Designing a minibinder against kinesin light chain

The target is kinesin light chain from Craspedostauros australis.

Target sequence: MGHDHPRVIATLDNLGYSYSKGKNYQQALSCYREMLTAQISNNNNTFTQECCVTLQKQNYMHIKLRDIDGAIDHTKRALAMLYATANQEQQQQHGSSAFSSASSTTTASTTSSNSNSNPVLETTEQILSDLLLKRIKKQRSKKGCGKGCF

Starting binder: SSEELREAFLEIMNFKFENNQRARALDVIERLVMAYLADAEDDGGYVSESDKNELKQMFKNARQKGFTKEEVKEVIEKMIEKVREIERERKQ

Predicted starting complex, target first:
């Protein structure tokens, strides 16, 4: 936790951006990895929307480095965190209703509008689908064009 | 190719089952297959609306039946067979 100060995160973001503009994709990737780790730690090991933005920057560097499998792996790890949080929330919501508390009864339930949609989870799933398609297209173009005769 | 698509579907299935998110496996797989077919249309191929609707109905039916690993694998294999039929029809 000692290096999770907001200034450290902002510095890593600026440095990663500068490396990316200079086409130093490996160095940019290192900055964004460190930044994402700090963001998760700073948010009680919770993958938030700001983490999703940093993941996209990280994945862009992976793609520039021709390492789409690395991007897929990191996106799957992010989803595992999101799924663990979602499963935990479902267990907590399925706890027994308030027992005996007639005072906490009927009118306390102003229903949430959404049926537990999670835009961070949905966005991260879309990122995974997009990466998988990109890998298929890259494999299709390379294998189909291959090493034929000359 | 449909082989690489099949492998991606199995990867999604296994990952989702490992994370106790079986219901979401079909959602990601459906998104992927529809994107795959849309990309084929951009390459000058044609996918009829009847074929797209048939695939969507396969996913709808699968979501209603259950989510055992074997049931999801059956849906994947049927869907891959349909994709292969569509690809053969494009080649005439």
């Amino acid at each position: 936790m000692g290096h999770d100060h907001p200034r450290v995160i902002a510095t890593l973001d600026n440095l990663g951006y500068s490396y990316s503009k200079g086409k130093n994709y490996q160095q940019a990737l290192s900055c964004y990895r460190e930044m994402l780790t700090a963001q998760i730690s700073n948010n009680n090991n919770t993958f938030t929307q700001e983490c999703c933005v940093t993941l996209q920057k990280q994945n862009y560097m992976h793609i520039k480095l021709r390492d789409i499998d690395g991007a897929i792996d990191h996106t799957k790890r992010a989803l595992a965190m999101l799924y663990a949080t979602a499963n935990q929330e479902q267990q907590q919501q399925h706890g027994s209703s308030a027992f005996s508390s007639a005072s906490s009864t009927t009118t306390a339930s102003t229903t949430s509008s959404n049926s537990n949609s999670n835009p961070v989870l949905e966005t991260t799933e879309q990122i995974l689908s997009d990466l998988l398609l990109k890998r298929i297209k890259k494999q299709r173009s390379k294998k189909g064009c291959g090493k034929g005769c000359f | 190719s449909s082989e690489e698509l099949r492998e991606a579907f199995l990867e999604i299935m296994n990952f989702k089952f490992e994370n106790n998110q079986r219901a979401r496996a079909l959602d990601v797989i459906e998104r992927l297959v529809m994107a795959y077919l849309a990309d084929a249309e951009d390459d000058g191929g044609y996918v009829s609306e009847s074929d797209k609707n048939e695939l969507k109905q396969m996913f709808k039916n699968a979501r209603q039946k259950g989510f055992t690993k074997e049931e999801v694998k059956e849906v994947i294999e049927k869907m891959i067979e349909k994709v292969r039929e569509i690809e053969r029809e494009r080649k005439q």

Every structure and binding outcome here comes from computation, and nothing has been measured.

1. Against the parent sequence, which for now is the starting binder, the L32->Q variant loses heavily on predicted affinity. L32, on the binder's second helix, rests against the target's L132 and L133. With glutamine there, the binder cannot be placed reliably. A polar amide is probably a poor partner for these leucines, so we keep L32.

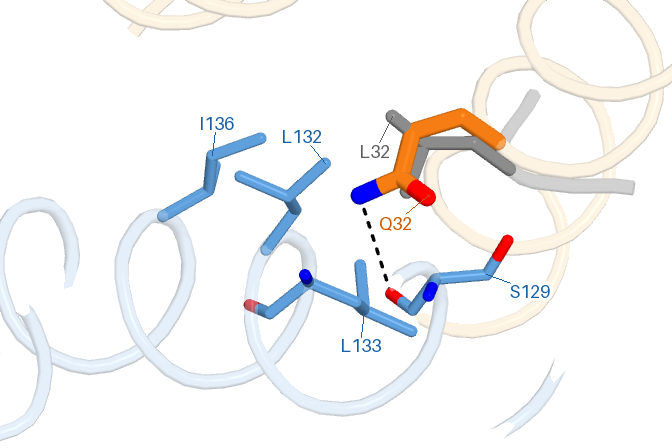
L32->Q near the target's S129, L132, L133 and I136, with the old side chain in gray, the new one in orange and target residues in blue. In every panel, a dashed line is a polar contact in that particular model; only those that persist from model to model count as bonds in the text.

2. For R24->H, predicted binding is about steady. R24, in the loop between the binder's first two helices, lies against the target's L121 and E125 and forms a salt bridge with E125. Histidine only grazes that glutamate. The bridge therefore looks dispensable, but the substitution offers no gain and is not kept.

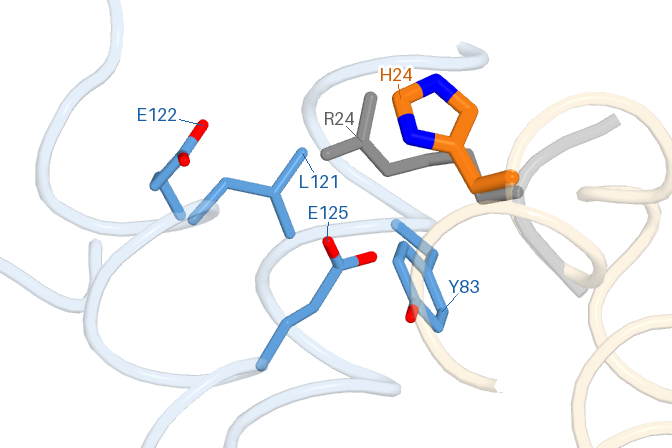
R24->H near the target's L121, E122 and E125.

3. Computationally, the binder carrying Y36->Q/D39->W compares very unfavorably with the parent sequence. Both positions are on the second helix, where Y36 covers the target's L133 and I136, and D39 pairs with its K137 and R140. The variant has no dependable bound arrangement. It gives up an aromatic surface and a complementary charge together, so we cannot say which matters more, and we keep both original residues.

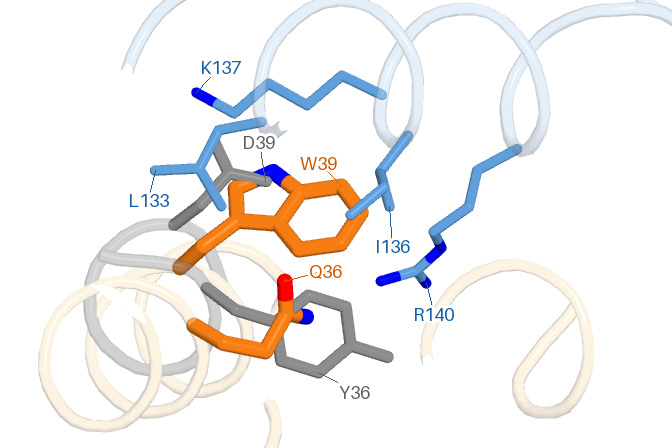
Y36->Q/D39->W near the target's L133, I136, K137 and R140.

4. The L5->N/R31->F variant is expected to bind far less strongly than the parent sequence. L5, on the first helix, touches the target's I136, while R31, on the second, brushes its E122, E125, Q126 and S129. The variant's position on the target is uncertain. Asparagine brings a polar group to a hydrophobic contact, and phenylalanine brings a hydrophobic ring to a polar patch. Either mismatch could be responsible, and neither substitution is kept.

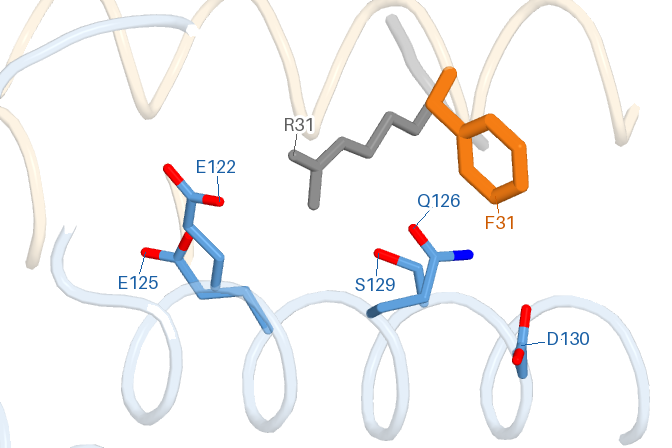
R31->F near the target's E122, E125, Q126 and S129.

5. Against the parent sequence, L5->W/F15->W loses by a wide margin on modelled affinity. On the first helix, L5 meets the target's I136, and F15 nestles against its K76, L79 and Y83. With the tryptophans, no convincing complex emerges. Both sites stay hydrophobic, so excess bulk at one or both is a plausible cause. We set the pair aside.

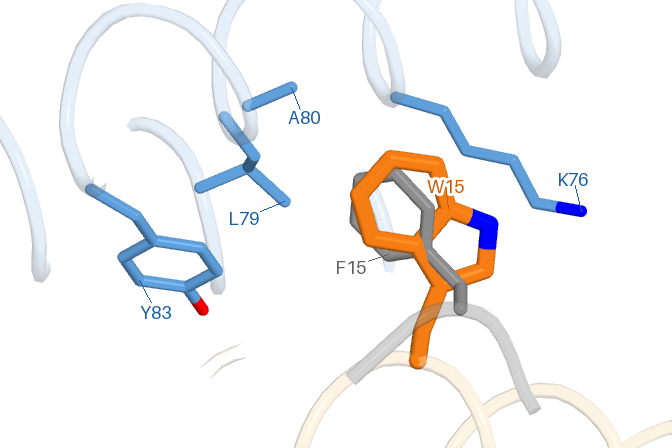
F15->W near the target's K76, L79, A80 and Y83.

6. For R24->I, predicted binding is lower. Isoleucine cannot reproduce this loop arginine's salt bridge with the target's E125, and the binder no longer settles into a clear position. Yet histidine gives up that bridge at no evident cost. The likelier problem is a branched, nonpolar side chain beside an acidic surface, or its effect on the loop's shape. R24 stays.

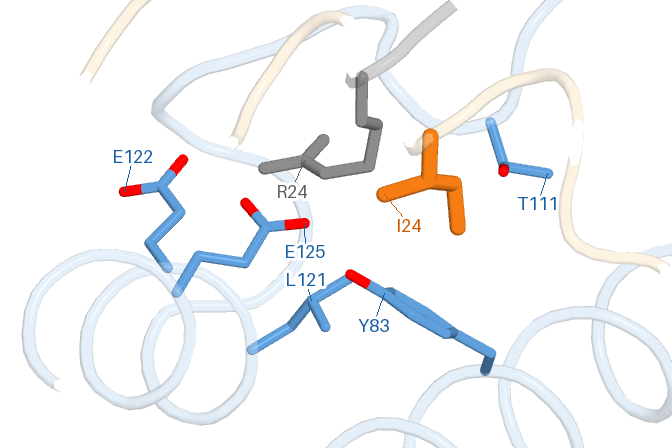
R24->I near the target's L121, E122 and E125.

7. Computationally, the binder carrying Q21->A performs comparably to the parent sequence. Q21, in the loop, leans on the target's Y83 and hydrogen-bonds to its N87. Alanine keeps the tyrosine contact and loses the hydrogen bond. Elsewhere, the binder's R31 reaches the target's E122, while the binder's D27 comes close to the like-charged E125. The amide seems optional, but removing it earns nothing, so we retain Q21.

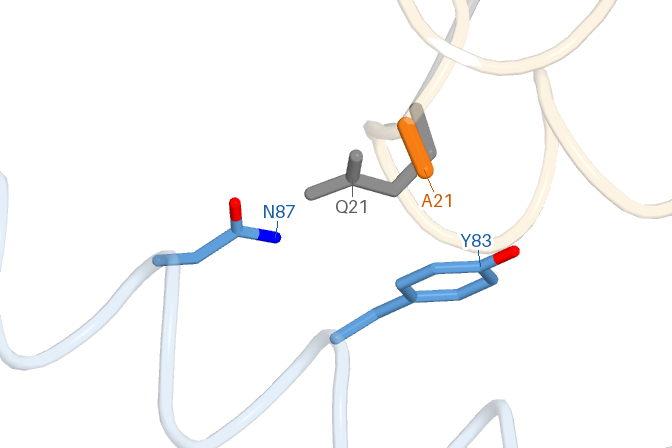
Q21->A beside the target's Y83 and N87.

8. The D39->V variant is predicted to bind less strongly than the parent sequence. Valine removes the charge with which this second-helix position engages the target's K137 and R140, and the bound geometry becomes uncertain. Having the substitution alone lets us infer that aspartate matters here, although valine's weak preference for helices may contribute too. D39 stays.

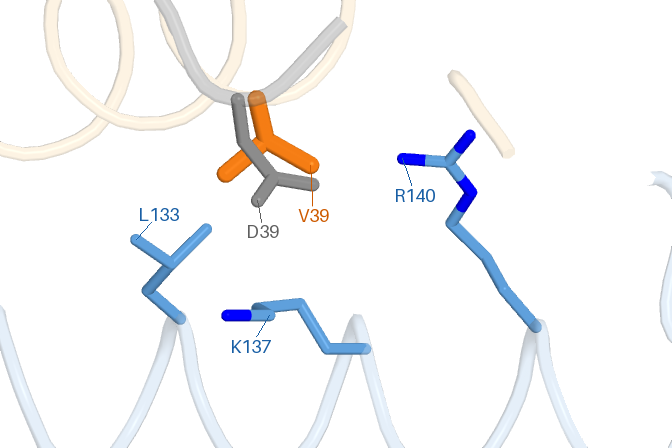
D39->V near the target's L133, K137 and R140.

9. Against the parent sequence, S2->L/A35->G wins on predicted affinity. Position 2, at the binder's N-terminal end, makes no lasting target contact as either serine or leucine. Position 35, on the second helix, only skims the target's L133 as either alanine or glycine. These contacts do not explain the gain, and we cannot credit either substitution alone. Both enter the parent sequence.

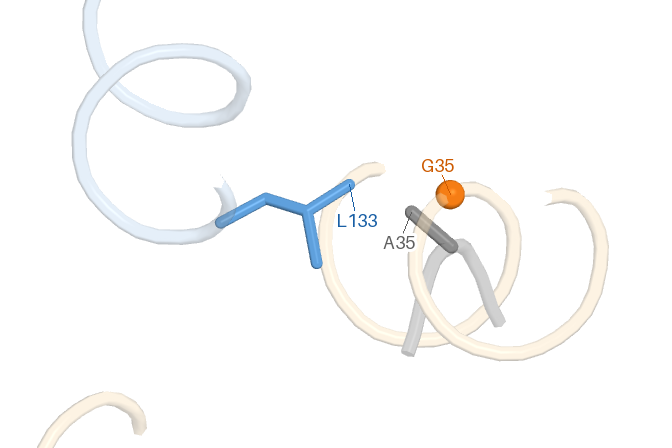
A35->G beside the target's L133.

10. For E4->P, predicted binding is much higher. E4, at the start of the first helix, lies against the target's I136 and Q139. Proline keeps those contacts and reaches R140 as well. Other binder residues also engage: S1 makes a backbone hydrogen bond to the target's R140, A8 meets I136, and L32 makes a backbone hydrogen bond to S129. Proline is well tolerated in a helix's first turn, and its rigid, nonpolar ring may help seat this end on the target. We carry P4 forward.

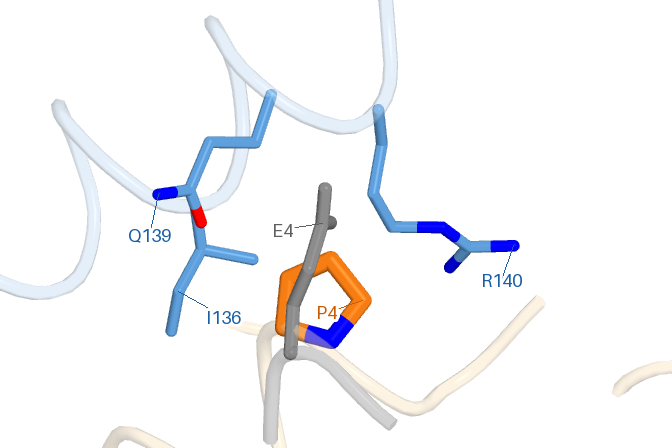
E4->P near the target's I136, Q139 and R140.

11. Computationally, the binder carrying F15->M is about level with the parent sequence. Methionine at this first-helix position keeps the target's K76 and L79 but trades Y83 for L128. The binder's F17 picks up Y83, and its N20 hydrogen-bonds to the target's N87 and Q90. Meanwhile, the binder's S1 and P4 let go of R140, and its A8 leaves I136. These shifts may roughly cancel, suggesting that an aromatic ring is not essential here. We keep F15.

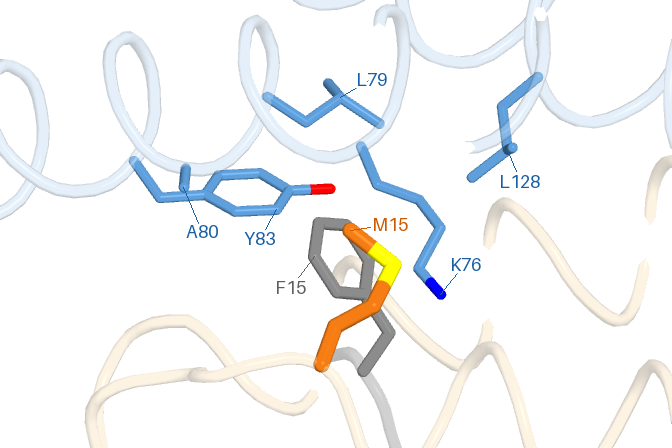
F15->M near the target's K76, L79, Y83 and L128.

12. The I12->K variant is expected to bind far less strongly than the parent sequence. I12, on the first helix, sits against the target's L132, the same leucine that the binder's L32 touches. With lysine, no trustworthy placement is found. Burying a charge in this hydrophobic cluster is probably costly, so I12 stays.

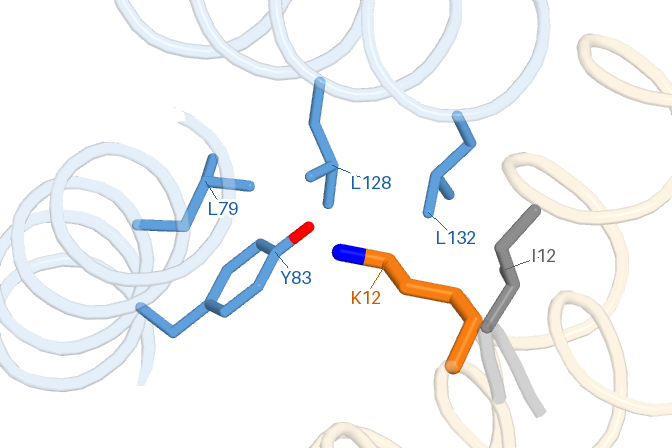
I12->K near the target's L79, Y83, L128 and L132.

13. Against the parent sequence, F15->L roughly ties on predicted affinity. Of phenylalanine's target partners, leucine retains K76 and loses L79 and Y83. The binder's K16 also loses its contact and hydrogen bond with Y83, and P4 leaves R140. In exchange, the binder's A8, F17 and R24 meet the target's L132, Y83 and E125, respectively. As with methionine, nearby residues seem to compensate for a smaller hydrophobic side chain. F15 remains.

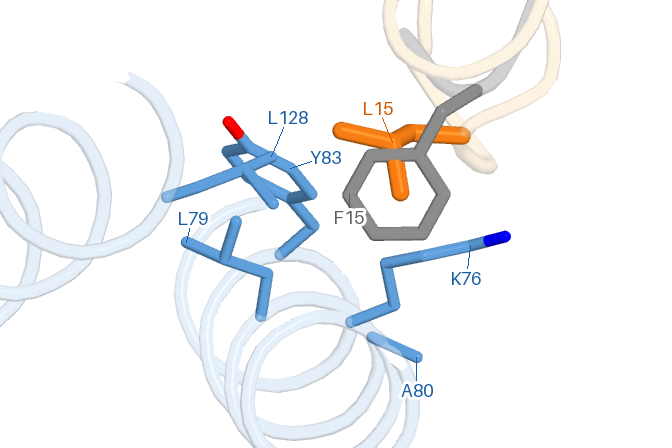
F15->L near the target's K76, L79 and Y83.

14. For E11->Y, modelled binding is much lower. E11, on the first helix, forms salt bridges with the target's K76 and R135. Tyrosine lies against I72 and K76 and hydrogen-bonds to K76, but supplies no negative charge. The binder's S1, P4 and A8 also lose target contacts, though those same losses are tolerated with F15->M. That points to the missing salt bridges as the likelier cause, and we keep E11.

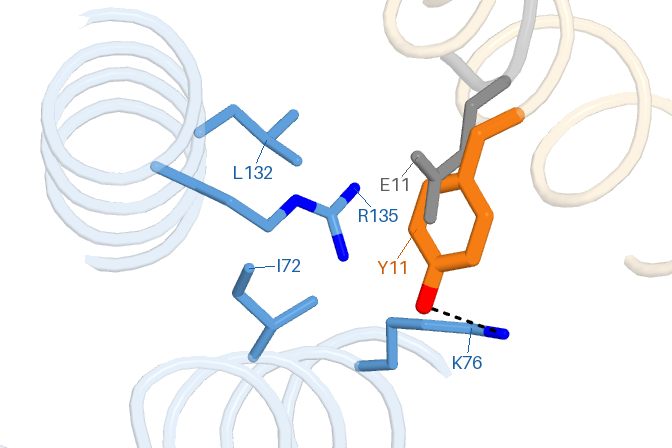
E11->Y near the target's I72, K76 and R135.

15. Computationally, the binder carrying V28->I/A40->Y fares about as well as the parent sequence. On the second helix, isoleucine touches the target's E125 just as valine does, and position 40 makes no sustained target contact with either side chain. The binder's F15 gains the target's A80, while P4 slips from R140, E11 loses its close fit against K76, and L32 loses its hydrogen bond to S129. The added bulk finds no new partner, and neither substitution is kept.

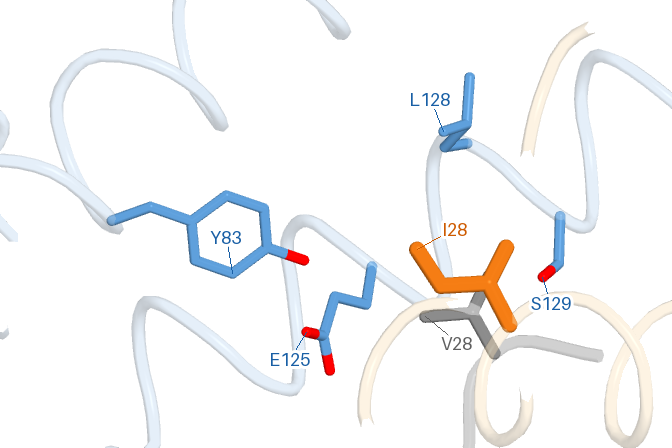
V28->I near the target's E125, L128 and S129.

16. The D43->R variant is predicted to bind more strongly than the parent sequence. D43, on the second helix, has no persistent target contact. Arginine sits near the target's R140, and that pairing of like charges does not itself explain a gain. Elsewhere, the binder's R31 hydrogen-bonds to the target's Q126, and D39 regains a salt bridge with R140. The binder's S1 and P4 release R140, and R24 leaves the target's L121. The benefit may come indirectly from this rearrangement, and we carry R43 forward.

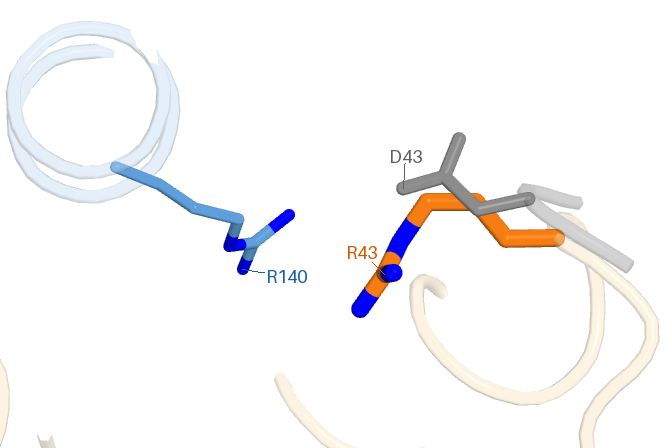
D43->R beside the target's R140.

The best design overall carries S2->L/E4->P/A35->G/D43->R. Its predicted binding is far better than the starting binder's, and its interface is modelled with confidence.

Final binder: SLEPLREAFLEIMNFKFENNQRARALDVIERLVMGYLADAEDRGGYVSESDKNELKQMFKNARQKGFTKEEVKEVIEKMIEKVREIERERKQ

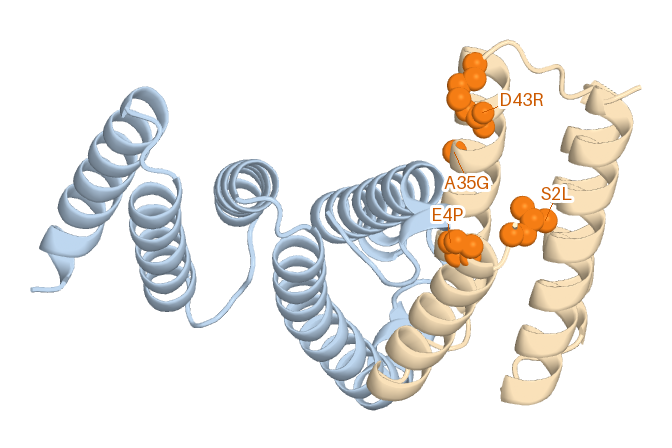
The whole final complex, with the target in pale blue, the binder in pale orange and the side chains that differ from the start as orange spheres.

So what does this target want? The predictions favor a hydrophobic center, with the binder's I12, L32 and Y36 covering the target's L132, L133 and I136. The evidence is direct for I12 and L32, whereas Y36 is only tested in a pair. They also favor acidic side chains on the flanks: the binder's E11 facing the target's K76 and R135, and its D39 facing K137 and R140. Proline at binder position 4, beside the target's I136 and Q139, gives the largest predicted gain.

Around the target's K76, L79 and Y83, binder position 15 accepts phenylalanine, methionine or leucine, and the binder's K16, N19 and Q21 add contacts with Y83. In the binder's loop, position 21 tolerates alanine, and position 24 accepts arginine or histidine. The predictions argue against polar or charged residues in the hydrophobic center, against replacing the flanking acids with uncharged side chains, against isoleucine at 24, and against tryptophan at 5 and 15 together.